Editing an antibody Fv against an acyl carrier protein

Target, an acyl carrier protein from Alphaproteobacteria: MNSALLNVILTAIRNALSEVTERPVAALSLDMKLDRDFDLDSFMFVQFLLSLEDKVENLRFDPLALGEADFNVIGNLATYISSQALAKAP

Starting antibody Fv: VH: EVQLQESGTELVKPGASVKISCKASGYTFTGASMHWVKQRPEQGLEWIGYIKPSSGKTKYNEKFKVKATLTADQSSSTAYMQLNSLTSEDSAVYFCKRSHYINIGEDYWGQGTTLTVSS VL: DIELTQSPSSLSASLGGKVTITCKASQDIKIFVGWYQHKPGKGPRLLIHYAYVLAPGIPSRFRGSGSGRDYSFSISNLEGGDIATYYCLQATRPYTFGGGTKLEIK

Structure prediction before any mutation:
Amino acid sequence: MNSALLNVILTAIRNALSEVTERPVAALSLDMKLDRDFDLDSFMFVQFLLSLEDKVENLRFDPLALGEADFNVIGNLATYISSQALAKAP
Amino acid sequence: EVQLQESGTELVKPGASVKISCKASGYTFTGASMHWVKQRPEQGLEWIGYIKPSSGKTKYNEKFKVKATLTADQSSSTAYMQLNSLTSEDSAVYFCKRSHYINIGEDYWGQGTTLTVSS
Amino acid sequence: DIELTQSPSSLSASLGGKVTITCKASQDIKIFVGWYQHKPGKGPRLLIHYAYVLAPGIPSRFRGSGSGRDYSFSISNLEGGDIATYYCLQATRPYTFGGGTKLEIK
Repeated sequence: MNSALLNVILTAIRNALSEVTERPVAALSLDMKLDRDFDLDSFMFVQFLLSLEDKVENLRFDPLALGEADFNVIGNLATYISSQALAKAP
Repeated sequence: EVQLQESGTELVKPGASVKISCKASGYTFTGASMHWVKQRPEQGLEWIGYIKPSSGKTKYNEKFKVKATLTADQSSSTAYMQLNSLTSEDSAVYFCKRSHYINIGEDYWGQGTTLTVSS
Repeated sequence: DIELTQSPSSLSASLGGKVTITCKASQDIKIFVGWYQHKPGKGPRLLIHYAYVLAPGIPSRFRGSGSGRDYSFSISNLEGGDIATYYCLQATRPYTFGGGTKLEIK
């Protein structure tokens, strides 16, 4: 994942986190965890995913990925978003 | 191992208030939000709101914003819901519900509190 | 708010049989659908999350399917322990639930 794309994705993640938590969100690191570092629970996580789908063009979360991937870790989430955005952007 | 124990059945008169409790065990109480859900046969299940015990932050379904007040007591690991100005429309079963994990979340519910508002 | 129309309101089926319950949303809910089993005197039990994904410990005879606004839930090889009321839930803001389906097995 190139650094320009990563910056766009992390900005979308920051904005979605700020929206869901109703707080400003500082710079992210890839090892941060949604539950530990932002106090998200299962309900807030769904709201966060929906916010990301609104902020990232062509992003749709796959149920199988949600069941298997550890999207609590921001780096894993960023990788998934990158793969979905690139795959759908001809 | 996770358990949510709700207060018992309540019979109350119209216009009164009631406070329903939900005692949590088997997890760190401040590590998850507590949600409340209303069940009526013809209305189905309705989400009332949540409280984050760590901060006391709440969010309500607009329909319930005046009717319900959510609080939590960290020292007793207990969440509370107060319902005000009771009417027959408030007769229902009320559940507390914990959400903790992000991927496939652990989903735990209390046994329900039956509230009957009778004239 | 998003309305969920759950059908049918009640079902009767035989042991070993199969039933299907549907849930239609008033707008696209993008896989954020859960299916719950509720028995009197107990809290609801999550069976399926993200429309298709079995909750921990739930056997594969429970299945979910659908997309967009139209979702289905089925139980195969019905057992006596499946006597319950079943609800769909959409997990967007605010949460909304289907009206429920009472299942009897005889």

Antibody residues are marked HC (heavy chain) or LC (light chain) and numbered sequentially along each chain; unmarked residues belong to the target. Every structure and outcome here is computed, and none is measured.

The site combines helices and loops. In the starting model, the HC meets acidic Glu22, Asp39 and Asp41, and both chains contact Phe43. The LC covers a hydrophobic surface made of Val46, Leu49, Leu50, Pro63 and Leu66, with Glu53 at its edge. Each candidate is built from, and compared with, the best design so far, called the working design.

The first candidate carries HC Lys52→Arg and HC Lys57→Arg in CDR-H2, and is predicted to bind about as strongly as the starting design. HC Arg52 keeps the salt bridge to Asp39 and the packing against Met44, but loses a hydrogen bond to the Asp39 backbone. HC Arg57 only grazes Glu22, where lysine forms a salt bridge. Conserving charge need not conserve geometry. Neither edit is kept.

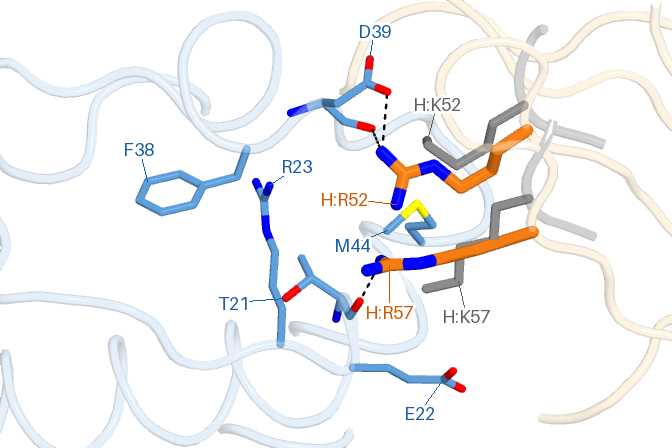
HC Lys52→Arg and HC Lys57→Arg near Glu22, Asp39 and Met44, with old side chains gray, new ones orange and target residues blue. These views use one predicted model apiece and draw its polar contacts as dashes; the text counts only contacts that most of the models share.

Carrying HC His35→Leu in CDR-H1 and LC Tyr50→Val in CDR-L2, the modelled complex appears far less stable. In the working design, HC His35 lies against Phe43, and LC Tyr50 against Pro63 and Leu66. With both rings gone, the antibody has no reliable placement, so the loss cannot be traced to either edit. Both are dropped.

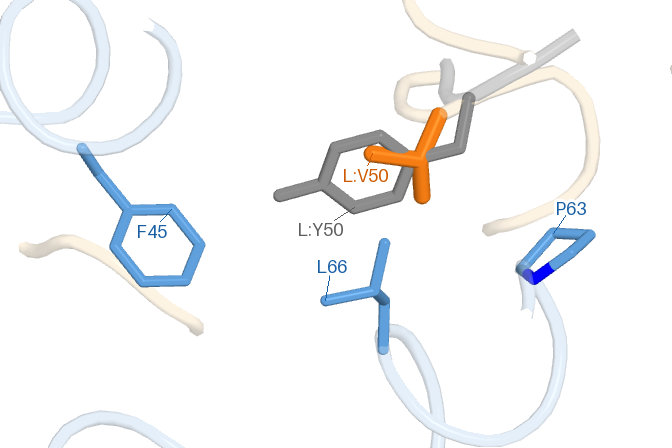
LC Tyr50→Val beside Phe45, Pro63 and Leu66.

Next come HC Ile102→Val in CDR-H3 and LC Phe32→Tyr in CDR-L1, together predicted to stabilize binding. LC Tyr32 preserves the ring's packing on Val46, Leu49 and Leu50 and adds a hydrogen bond to Glu53, while LC Ile31 gains contact with Phe61. The shorter HC Val102 leaves Phe45 and only brushes Asp35 and Asn72. A hydroxyl reaching a carboxylate at the rim of a hydrophobic patch is a plausible source of the gain, though the edits are not separated. This becomes the working design.

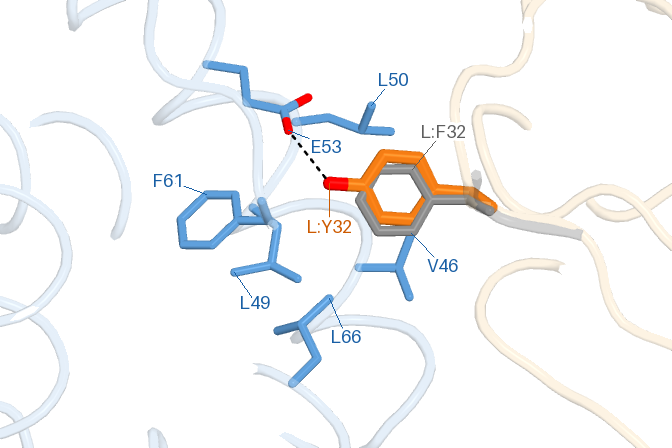
LC Phe32→Tyr among Val46, Leu49, Leu50 and Glu53.

With LC Tyr50→Val and, in CDR-L3, LC Arg93→Gly, the candidate is expected to perform like the working design. LC Val50 retains Pro63 but misses Leu66, and LC position 93 stays marginal to Phe43 and Gln47. The contacts of HC Tyr101 with Asn72 and LC Ile31 with Phe61 also lapse. Valine is tolerated here, which casts suspicion on HC His35→Leu in the earlier pair, although the backgrounds differ. Neither edit is adopted.

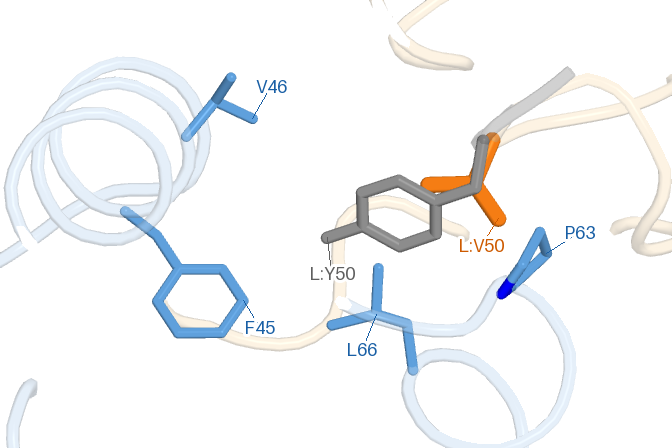
LC Tyr50→Val with Phe45, Val46, Pro63 and Leu66.

Introducing HC Tyr50→Leu in CDR-H2 and LC Tyr52→Phe in CDR-L2 leaves predicted affinity about unchanged. HC Leu50 gives up the tyrosine's packing on Phe43, making only glancing contact there and with Asp41. LC Phe52 stays on Pro63 and adds Leu64. The changes may offset each other, or both may matter little. The working design stands.

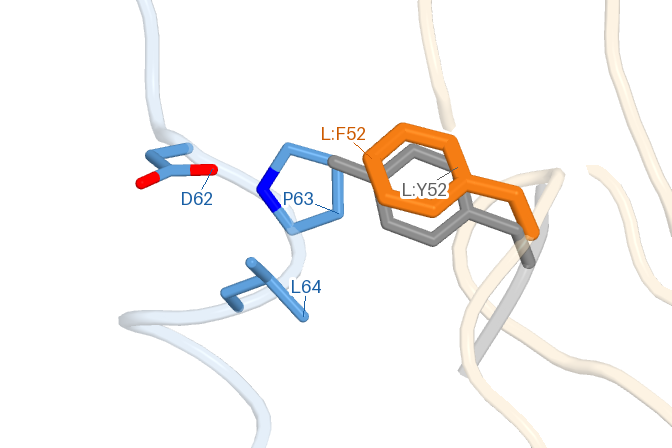
LC Tyr52→Phe next to Asp62, Pro63 and Leu64.

A candidate with HC Ile104→Leu in CDR-H3 and LC Ile31→Met in CDR-L1 is predicted to bind less strongly. HC position 104 hardly reaches Leu66 with either side chain. LC Met31 holds Pro63 but loses Phe61, while HC Val102 picks up Asp35. Flexible methionine may fit this surface less well than branched isoleucine, but the HC edit could also contribute. Both are set aside.

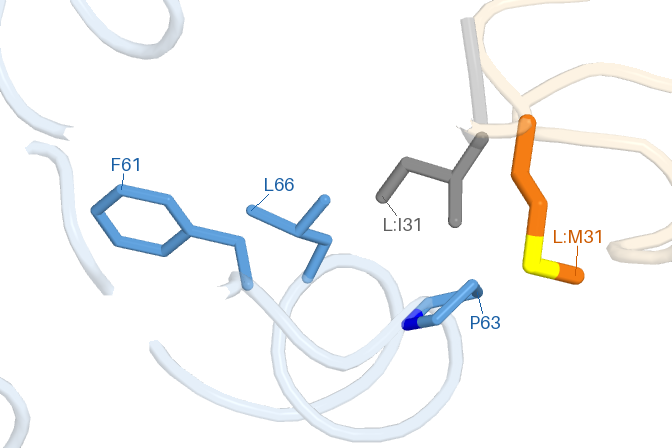
LC Ile31→Met near Phe61, Pro63 and Leu66.

With LC Tyr50→Ile and, in CDR-L3, LC Tyr95→Asp, the computed complex appears much less stable. The tyrosines cover Pro63 and Leu66, and Phe43, respectively; without them no dependable binding mode emerges. Since valine can be tolerated at LC position 50, the aspartate is the likelier culprit, replacing a partner of Phe43 with a negative charge near an already acidic site. The pair is discarded.

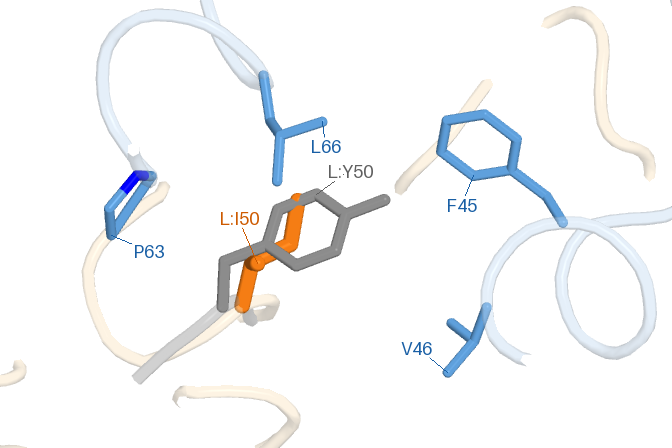
LC Tyr50→Ile facing Val46, Pro63 and Leu66.

For LC Tyr32→Ile with LC Tyr95→Phe, the prediction is strong destabilization. Again the model cannot place the antibody with confidence. Isoleucine lacks both the broad ring that spans Val46, Leu49 and Leu50 and the hydroxyl that reaches Glu53. Phenylalanine retains a ring for Phe43 and looks the milder change, though it is not tested alone. Both tyrosines stay.

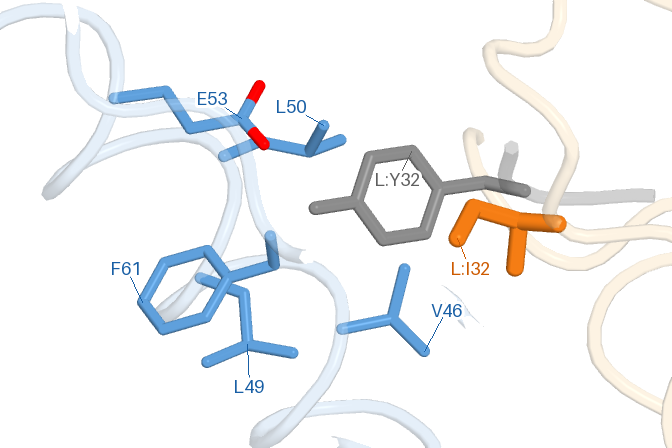
LC Tyr32→Ile among Val46, Leu49, Leu50 and Glu53.

The candidate combining HC Tyr101→Phe in CDR-H3 with LC Tyr52→Ser is predicted to outperform the working design. HC Tyr101 packs against Asp35, Asp41, Phe45 and Asn72 and hydrogen-bonds to the backbone of Phe71 and Asn72; phenylalanine merely skims Asp35, Ser42 and Asn72. LC Ser52 largely withdraws from Pro63. Elsewhere, HC Ser99 settles against Asp41 and LC Ala91 against Val46. The edited residues lose contacts, so the benefit may come from a better seating of their neighbours. Both edits are carried forward.

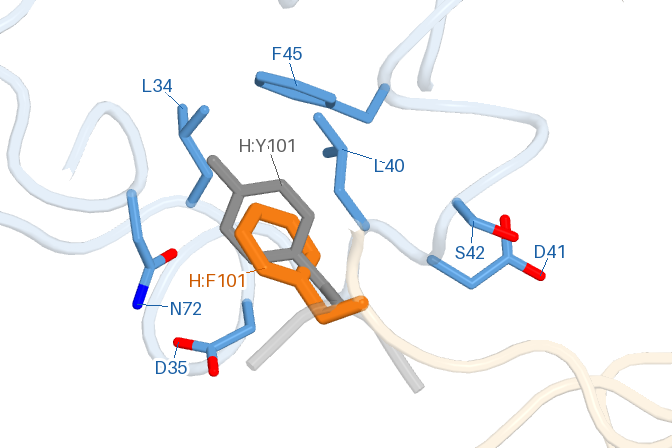
HC Tyr101→Phe near Asp35, Asp41, Ser42, Phe45 and Asn72.

Making HC Val102→Thr and LC Ile31→Asn sharply lowers predicted affinity. HC Val102 by now rests on Phe45, and threonine keeps that contact and adds Asn72. LC Asn31, however, loses Pro63 and finds no lasting partner. The salt bridges from HC Lys57 to Glu22 and LC Lys30 to Glu53 also disappear. A polar amide probably suits the proline ring poorly, though threonine may share the blame. Neither edit is retained.

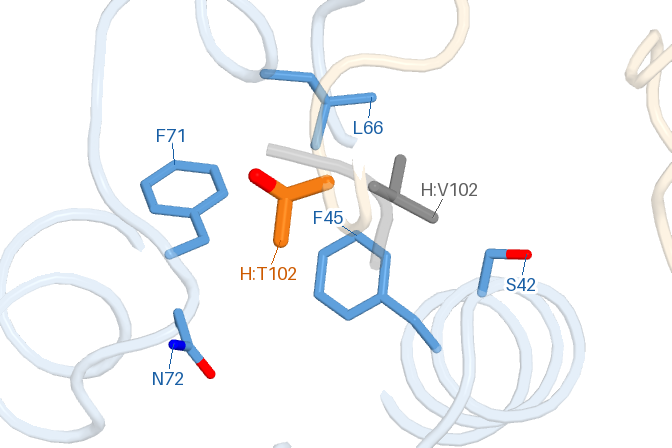
HC Val102→Thr beside Phe45 and Asn72.

With the single edit HC Phe101→Gly, the candidate is predicted to bind more strongly. A loosely touching ring gives way to a backbone-to-backbone hydrogen bond with Ser42. HC Ile104 now packs on Ser42 as well, and HC Asp107 hydrogen-bonds to it. The gain belongs to this edit alone, probably because removing the side chain lets CDR-H3 approach the helix more closely. Glycine enters the working design.

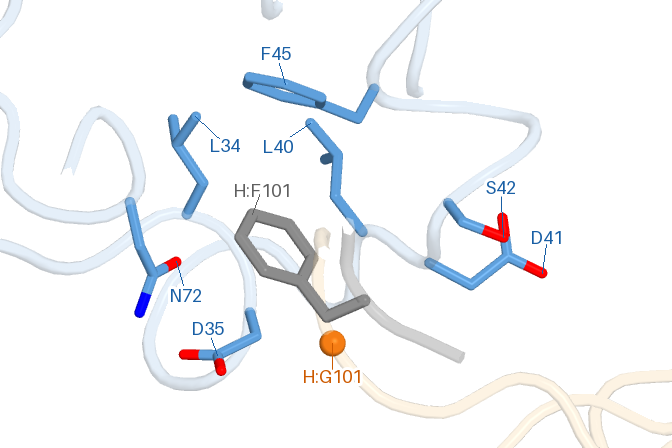
HC Phe101→Gly near Asp35, Asp41, Ser42 and Asn72.

Carrying LC Tyr50→Met alone, the modelled complex appears far less stable. Methionine keeps Leu66 but loses Pro63. LC Ile31 gains Asp62, and the salt bridge between HC Lys57 and Glu22 breaks. The tolerated valine, in an earlier background, does the reverse and keeps Pro63, suggesting that covering the proline matters more than hydrophobicity alone. Tyrosine, which covers both, remains.

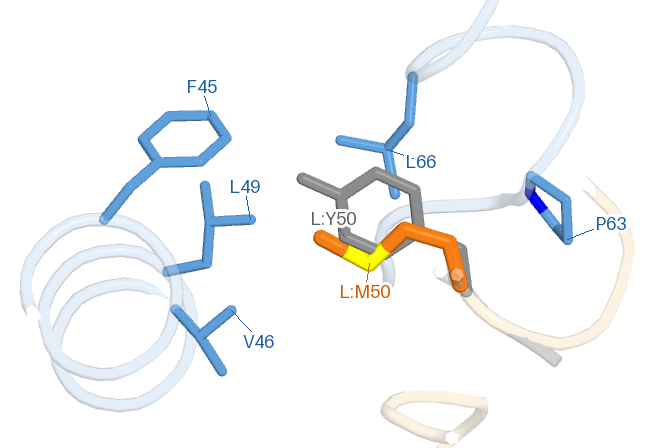
LC Tyr50→Met beside Leu49, Pro63 and Leu66.

The pair HC Tyr50→Arg and LC Arg93→Ala is computed to be roughly neutral for binding. HC Arg50 leaves Phe43 and scarcely meets Asp41, forming no salt bridge, while LC position 93 remains peripheral. HC Val102 gains Leu40, but HC Trp47 loses Phe43 and HC Lys57 loses Thr21 and Glu22. The contacts do not explain why these losses cost so little. The working design is unchanged.

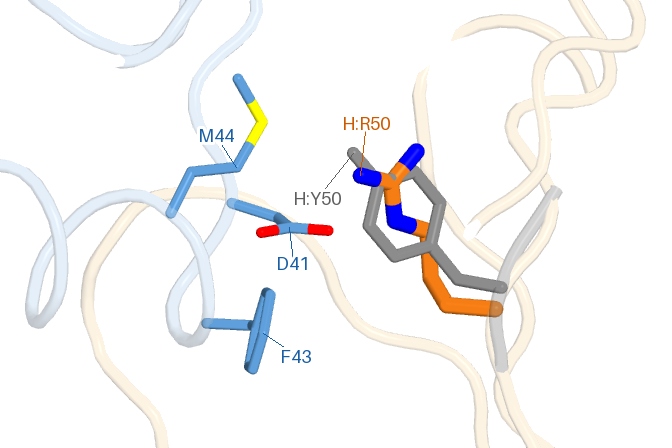
HC Tyr50→Arg near Asp41, Phe43 and Met44.

With LC Thr92→Val and LC Pro94→Gly in CDR-L3, the antibody is expected to outperform the working design. Like threonine, LC Val92 packs on Leu50 and hydrogen-bonds to Gln47 through its backbone. LC Gly94 lightly touches Phe43, where proline has no stable contact, and LC Lys30 stops packing against the like-charged Arg60. Valine may be a better nonpolar partner for Leu50, and glycine may relax the loop, but these small contact changes settle neither idea. Both edits are kept.

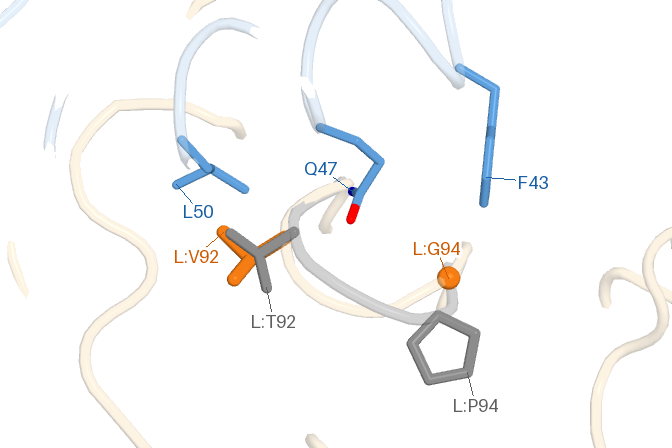
LC Thr92→Val and LC Pro94→Gly with Phe43, Gln47 and Leu50.

Introducing HC Asp107→Phe in CDR-H3 and LC Tyr32→Asn greatly reduces predicted affinity. No reliable arrangement of the complex is found. HC Asp107 is by now only in slight contact with Ser42, whereas LC Tyr32 engages Val46, Leu49, Leu50 and Glu53. Losing that ring is the more obvious explanation, as with isoleucine, although the bulky HC phenylalanine could also distort its loop. Both edits are rejected.

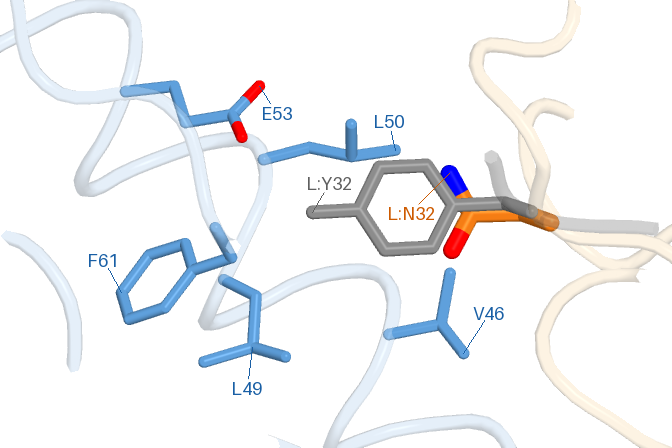
LC Tyr32→Asn among Val46, Leu49, Leu50 and Glu53.

A candidate with HC Tyr50→Leu and HC Ser54→Gly, both in CDR-H2, is predicted to bind about as strongly as the working design. This time leucine preserves the packing on Phe43, and glycine gives up only a faint contact with Asp39. Little changes at the interface, and neither edit is taken up.

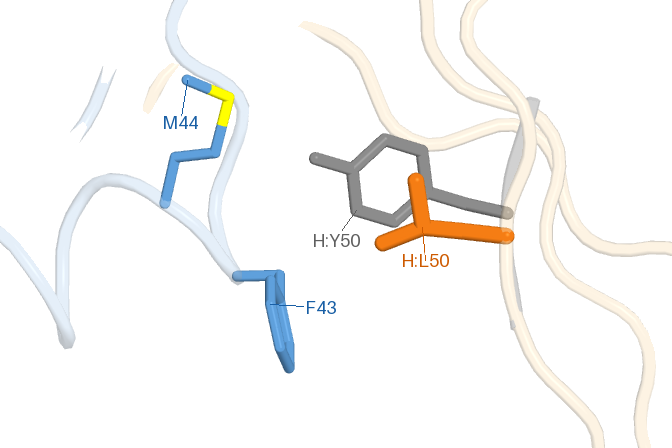
HC Tyr50→Leu beside Phe43 and Met44.

The best design overall carries HC Tyr101→Gly (by way of phenylalanine), HC Ile102→Val, LC Phe32→Tyr, LC Tyr52→Ser, LC Thr92→Val and LC Pro94→Gly. It is predicted to bind far better than the start, with a confidently modelled interface.

Final antibody Fv: VH: EVQLQESGTELVKPGASVKISCKASGYTFTGASMHWVKQRPEQGLEWIGYIKPSSGKTKYNEKFKVKATLTADQSSSTAYMQLNSLTSEDSAVYFCKRSHGVNIGEDYWGQGTTLTVSS VL: DIELTQSPSSLSASLGGKVTITCKASQDIKIYVGWYQHKPGKGPRLLIHYASVLAPGIPSRFRGSGSGRDYSFSISNLEGGDIATYYCLQAVRGYTFGGGTKLEIK

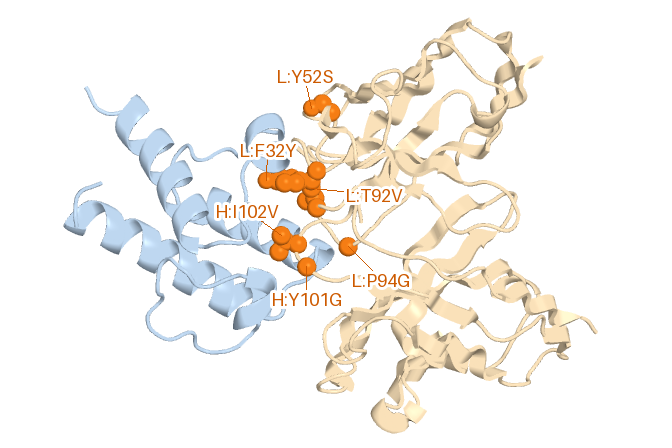
The whole final complex, with the target pale blue, the antibody pale orange and side chains that differ from the start as orange spheres.

Against this target, the predictions favor broad coverage of the hydrophobic surface. LC position 32 is best served by tyrosine, with its ring on Val46, Leu49 and Leu50 and its hydroxyl at Glu53. LC Tyr50 and LC Ile31 cover Pro63, and LC Val92 meets Leu50. Around Phe43, the favored design keeps HC His35 and LC Tyr95, while HC position 50 accepts several side chains.

On the polar side, the predictions favor glycine at HC position 101, whose backbone reaches Ser42, with HC Val102 against Phe45. HC Ser33 and HC Ser99 supply hydrogen bonds to Asp41, and HC Lys52 a positive charge for Asp39. They disfavor a ring at HC position 101 and methionine at LC position 50. Less certainly, because the evidence comes from paired edits, they advise against removing the rings at LC positions 32 and 95 or HC position 35, and against methionine or asparagine at LC position 31.